Nanobody mutations against a STAS-like domain protein

The target is a STAS-like domain-containing protein from Coprobacillaceae, possibly a single domain of it.

Target sequence: MEIEIVQYAQGDTAVSYDEGKKCYAEIKKCLNKNERIILNFKDVNYVITAFLNPIIGDLIMENDENIMNRIEIENANNDILNKIKIVKDGALLKRNDLDEE

Starting nanobody: QVQLQESGGGLVQAGGSLRLSCAASGITISTYLAAWYRQTPGKQRERIAIILLNGRTSYVDSVKGRFTISRDDAKNTMYLQMNSLIPEDTAVYYCNLVDGDFDRPIEFWGRGTQVTVSS

The two are predicted to dock like this:
Amino acid sequence: MEIEIVQYAQGDTAVSYDEGKKCYAEIKKCLNKNERIILNFKDVNYVITAFLNPIIGDLIMENDENIMNRIEIENANNDILNKIKIVKDGALLKRNDLDEE
Amino acid sequence: QVQLQESGGGLVQAGGSLRLSCAASGITISTYLAAWYRQTPGKQRERIAIILLNGRTSYVDSVKGRFTISRDDAKNTMYLQMNSLIPEDTAVYYCNLVDGDFDRPIEFWGRGTQVTVSS
Repeated sequence: MEIEIVQYAQGDTAVSYDEGKKCYAEIKKCLNKNERIILNFKDVNYVITAFLNPIIGDLIMENDENIMNRIEIENANNDILNKIKIVKDGALLKRNDLDEE
Repeated sequence: QVQLQESGGGLVQAGGSLRLSCAASGITISTYLAAWYRQTPGKQRERIAIILLNGRTSYVDSVKGRFTISRDDAKNTMYLQMNSLIPEDTAVYYCNLVDGDFDRPIEFWGRGTQVTVSS
């Protein structure tokens, strides 16, 4: 299943938390079908962490930690890739903190 | 207290120009993503222009080449220069500041200014 991130942006920027939540709702439909997911960042040049958080962060928190193995990132520039890593690493740390009790 | 105040709206004939201003107090515009939105009755607000932290600007296709977003850090004010106006540009225009480095954004909004473009 391919998800075009630009559909959740205005112009070439994705800076809406609410659009990030809509994108995650579409991702959840694909997860129920046990399919691999392509997140395609073609024509998206800038995102904010708050846009990515419902897409990556909540995905990690609401599923098992290996969920990212089902996700492929395409056409993301280095800035977007760095922000994805920040959100992913932060969510994984939150999971580990919950397990320490 | 944070306040954003838009000004410069009004009635203009098609083909004309307007310059909107958004003056900020209680907040420093240059440390936020700064944007202009517009809204027609019964529709959702549309972000039409944005200045990123590095100063790069981005526009939606419907205004690209006609509108220019800018800011003056010394006056703590953001602007929207609107040229070649058409009746479809008629809307309430809002300024918006966003800090998106968190799990959820911190946003501030102005009260809006009406722009009416007559044919």

The site comprises target loop residues Q10, D12, T13, V15, Y46 and I48, and helix residues Y17, T49, A50, N53 and K94. Numbering is sequential along each chain, with no antibody scheme. All structures here are modelled, so every binding effect is a prediction, not a measurement. Each candidate mutates the nanobody and is compared with the template, the best design so far.

1. In CDR2, S58 hydrogen-bonds to target D12; in CDR3, D101 grazes target T49. Are S58R and D101S together favourable or unfavourable for binding? Result: Favourable, by prediction, and this becomes the template. R58 lies against D12 and forms a salt bridge, while S101 still grazes T49. Nanobody L33 gains contact with target V15 and I48, although framework R47 loses hydrogen bonds to target Q10 and T13. The charge pairing plausibly helps, but either mutation could be responsible.

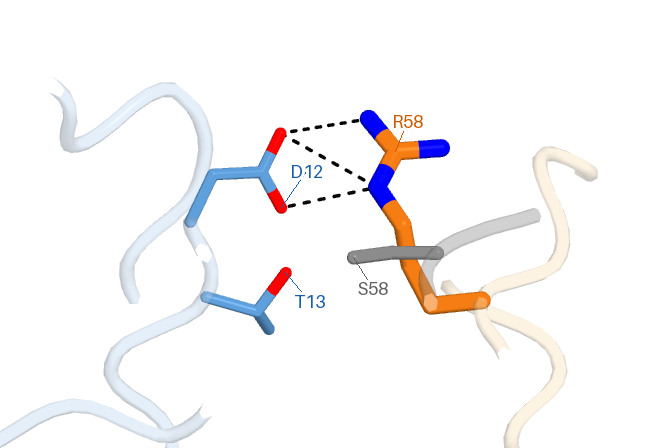
S58R beside target D12 and T13, with the old side chain gray, the new one orange and target residues blue. Throughout, dashed lines are the polar contacts of just the one model drawn; the text counts only contacts that most of the models share.

2. R104 in CDR3 rests against target Y17. Does binding get worse or better with R104D? Result: Much worse, most likely. The model finds no reliable placement for the nanobody. Arginine's long, positive side chain suits an aromatic ring, and short, negative aspartate probably cannot replace it.

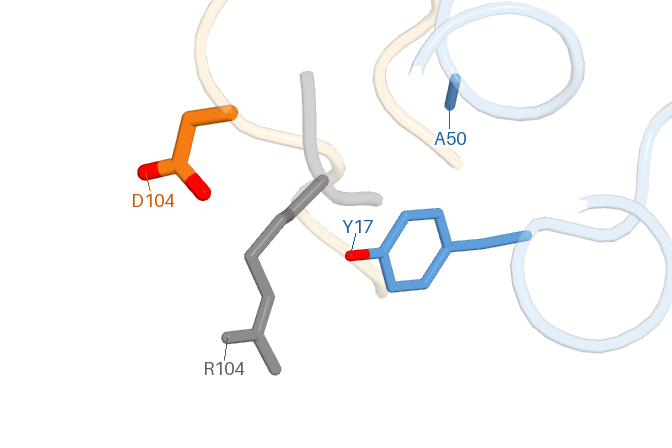
R104D with target Y17 and A50.

3. L33 in CDR1 touches target V15, Y46 and I48, and S101 skims target T49. Do L33Y and S101P affect binding? Result: They seem to: predicted binding weakens sharply. No dependable complex emerges. Tyrosine may crowd the hydrophobic patch, or proline may distort CDR3; the two effects cannot be separated.

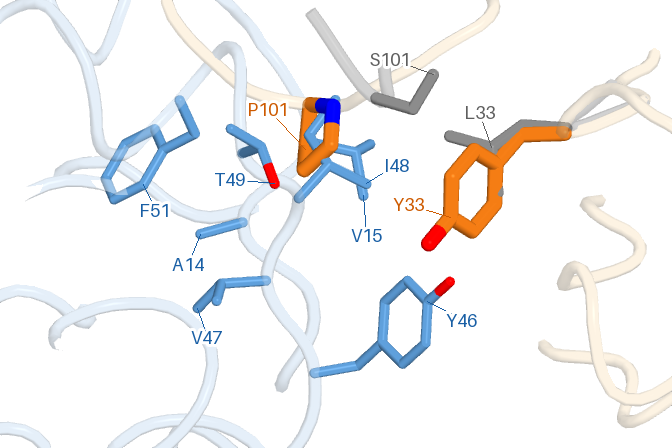
L33Y and S101P laid onto the template's pose, with target A14, V15, Y46, V47, I48, T49 and F51.

4. L53 in CDR2 makes a backbone hydrogen bond to target Y46, and P105 in CDR3 sits against target Y17 and A50. Are L53K and P105L tolerated without loss of affinity? Result: No, much of the predicted affinity is lost. The binding position becomes uncertain. Losing proline's compact, rigid ring could unsettle CDR3, though the added lysine may also be at fault.

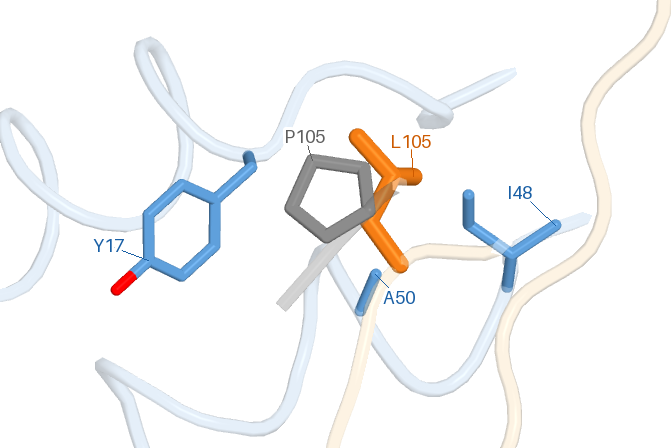
P105L with target Y17, I48 and A50.

5. F102 in CDR3 shares a backbone-to-backbone hydrogen bond with target A50. How should F102G rank against the template? Result: Above it in predicted binding, so it becomes the new template. The bond survives, and the contacts do not explain the gain. The ring apparently adds little, and glycine may let the loop turn more easily.

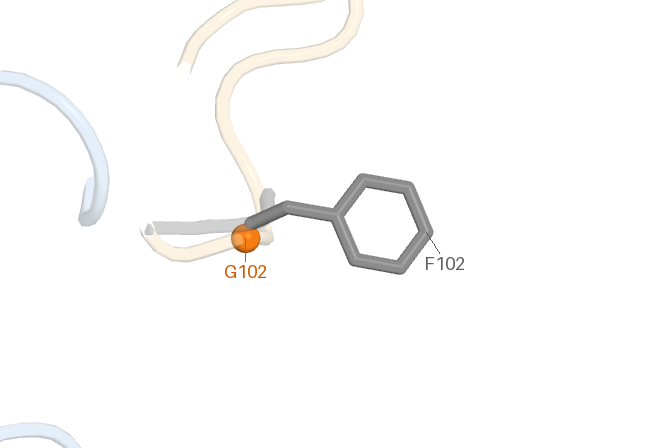
F102G, with no target residue close enough to draw.

6. R58 lies along target D12 and forms a salt bridge with it. Is R58K favourable or unfavourable? Result: Strongly unfavourable, by prediction. Lysine keeps the salt bridge but loses the close packing. Charge alone therefore seems insufficient: arginine's broad, flat guanidinium group probably fits this spot better.

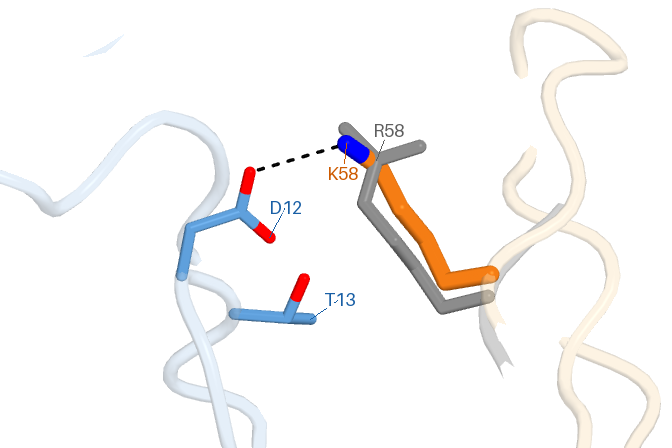
R58K with target D12 and T13.

7. G100 in CDR3 hydrogen-bonds to target T49 and A50, backbone to backbone. Does G100S make binding worse or better? Result: Far worse, most likely. The nanobody no longer docks convincingly. With the backbones so close, there may be no room for a side chain, or the loop may need a conformation that glycine alone adopts easily.

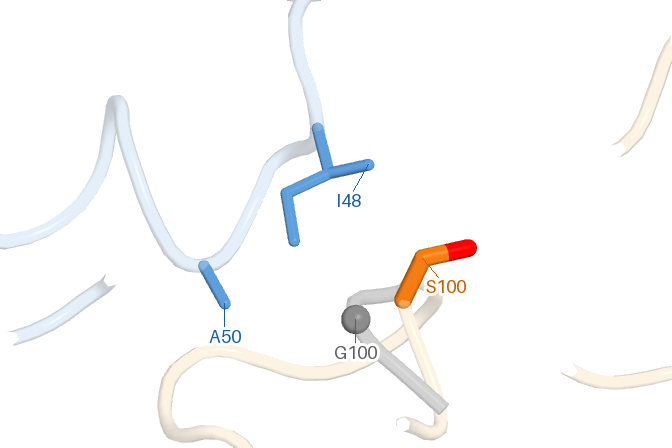
G100S with target I48 and A50.

8. N54 in CDR2 leans on target Y46. Does N54F affect how the nanobody binds? Result: It seems to: modelled binding weakens greatly. No trustworthy pose is found. Aromatic rings can stack, but this position may be too cramped for one, or may need asparagine to shape the loop.

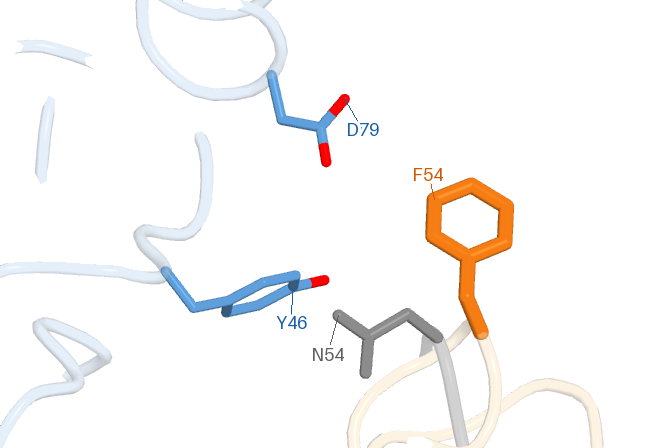
N54F with target Y46 and D79.

9. V98 in CDR3 has no steady contact with the target. Is V98L tolerated without loss of affinity? Result: Yes, and predicted affinity even improves, so L98 joins the template. Leucine just reaches target V15 and I48. Its extra length probably helps fill the space beside these hydrophobic side chains.

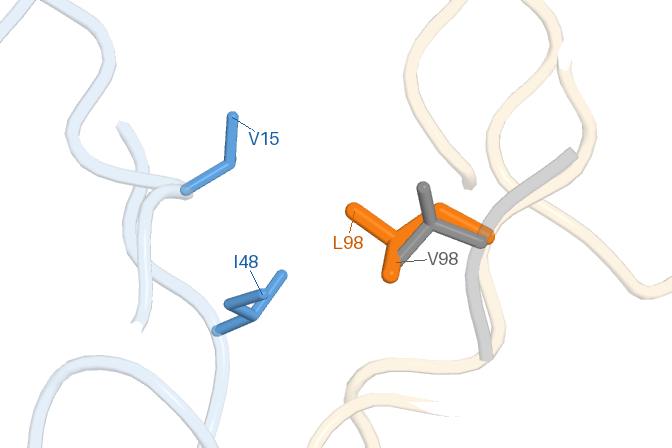
V98L with target V15 and I48.

10. Neither T28 nor A34, both in CDR1, touches the target consistently. How should T28S with A34V rank against the template? Result: Above it in computed binding, and both are carried forward. The new residues also lack steady target contacts, so the interface offers no explanation. An indirect effect on CDR1's shape is possible, from either mutation.

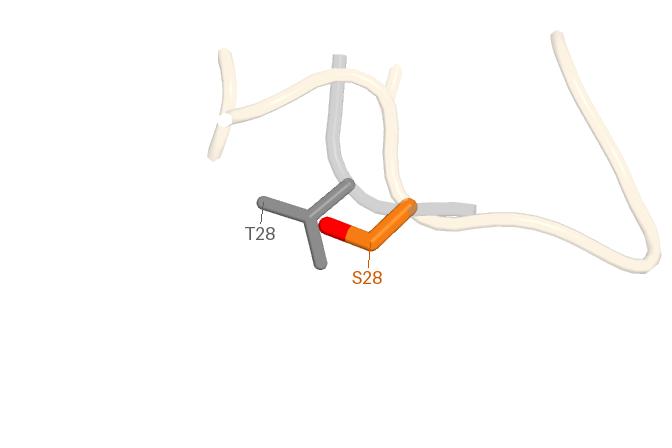
T28S, with no target residue near enough to draw.

11. L52 in CDR2 nestles against target T13 and Y46. Is L52Y favourable or unfavourable? Result: Highly unfavourable, the model predicts. It cannot place the nanobody with confidence. The space seems to suit leucine's particular shape, and a long, rigid tyrosine probably does not fit.

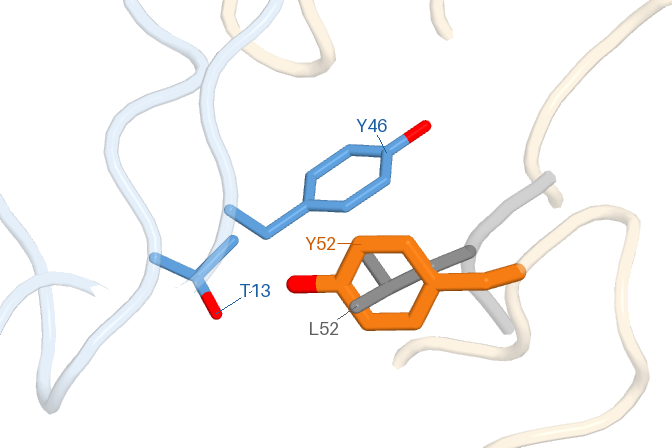
L52Y overlaid on the template's pose, with target T13 and Y46.

12. S101 brushes target T49, and G102 bonds to the backbone of target A50. Does binding get worse or better with S101D and G102D? Result: Much worse, most likely. Both contacts persist, so they do not account for the drop. Two more acids directly before nanobody D103 may strain the loop through repulsion, or be costly to shield from water.

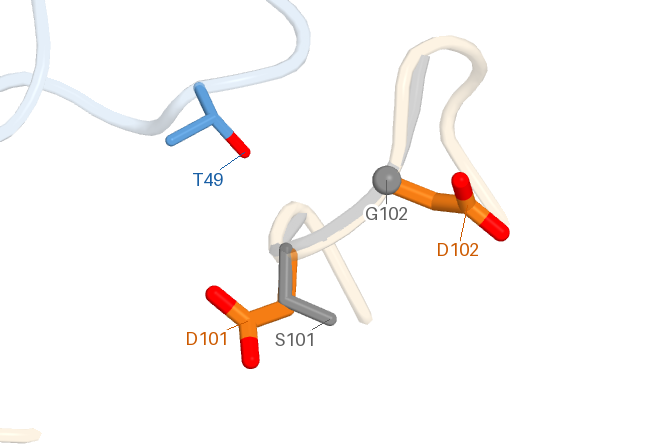
S101D and G102D with target T49.

13. L53 and G102 make backbone hydrogen bonds to target Y46 and A50, respectively. Do L53P and G102I affect binding? Result: They seem to: expected binding falls steeply. No settled complex is modelled. Proline removes a backbone hydrogen-bond donor and branched isoleucine restricts the backbone, so either could disturb these bonds.

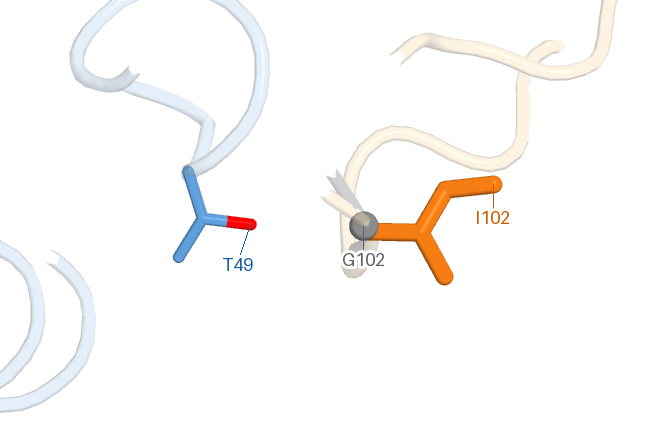
G102I with target T49.

14. L52 contacts target T13 and Y46, while G102 pairs with the backbone of target A50. Are L52I and G102D tolerated without loss of affinity? Result: No, predicted affinity drops heavily. D102 keeps its bond, but I52 touches only Y46. Nanobody L53 and N54 lose Y46, and L33 loses target I48. New contacts from R47 to target Q10 and T13, and from I50 to target V15, do not compensate. Isoleucine's branching may shift CDR2, but G102D, shared with candidate 12, is also suspect.

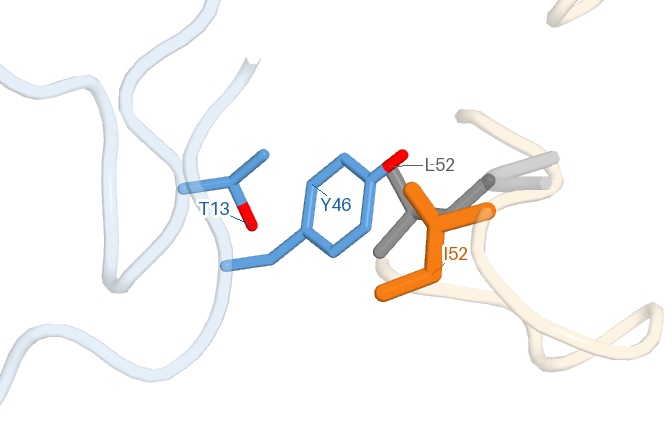
L52I with target T13 and Y46.

15. N54 rests on target Y46, and G100 bonds to the backbone of target T49 and A50. How should N54Y with G100A rank against the template? Result: Far below it in predicted binding. The docking is unreliable. Either mutation might suffice, since this echoes both the ring added in candidate 8 and the glycine lost in candidate 7.

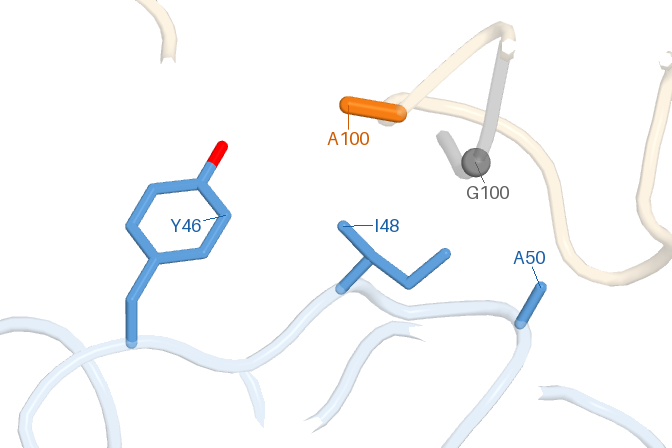
G100A with target Y46, I48 and A50.

16. R58 presses against target D12 in a salt bridge, and S101 lightly touches target T49. Are R58S and S101D, which restore the starting residues, favourable or unfavourable? Result: Very unfavourable, by prediction. S58 hydrogen-bonds to target D12 and T13, and nanobody R56 forms a salt bridge with D12. Nanobody G100, D101 and G102 gain backbone hydrogen bonds to T49, while L53 loses its bond to target Y46. These gains apparently cannot replace R58, although the returning aspartate may also hurt.

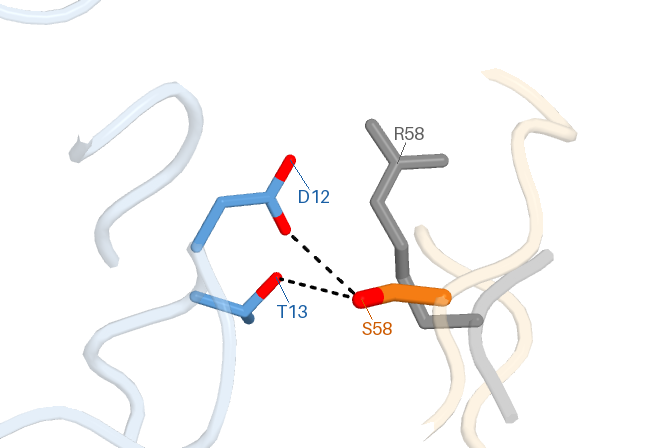
R58S with target D12 and T13.

The best design overall is candidate 10, carrying T28S, A34V, S58R, V98L, D101S and F102G. Its interface is modelled confidently, and its predicted binding is far better than the starting nanobody's.

Final nanobody: QVQLQESGGGLVQAGGSLRLSCAASGISISTYLVAWYRQTPGKQRERIAIILLNGRTRYVDSVKGRFTISRDDAKNTMYLQMNSLIPEDTAVYYCNLLDGSGDRPIEFWGRGTQVTVSS

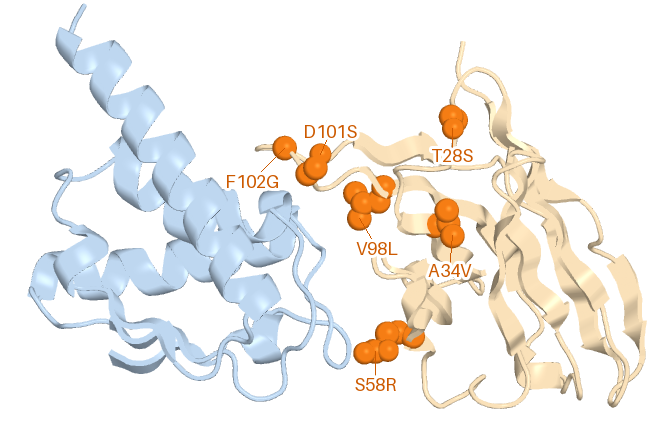
The final complex, with the target pale blue, the nanobody pale orange and side chains that differ from the start as orange spheres.

What does this target want from a binder? The predictions favor a CDR3 that meets target T49 and A50 backbone to backbone, with glycine at nanobody positions 100 and 102. They favor arginine at 58 for target D12 and at 104 for target Y17, and leucine at 98 for target V15. The best design also keeps L33 against target I48, and L52, the L53 backbone and small, polar N54 around target Y46. Its P105 sits against target Y17 and A50, while D103 contacts target N53 and pairs with K94, and R47 holds target Q10; these last two nanobody residues are never varied.

The predictions argue against aromatic rings at 52 or 54, a side chain at 100, lysine at 58 and aspartate at 104. Aspartate at 101 or 102, isoleucine at 52 or 102, proline at 53 or 101, and replacing L33, L53 or P105 also look risky, though that evidence comes only from paired mutations.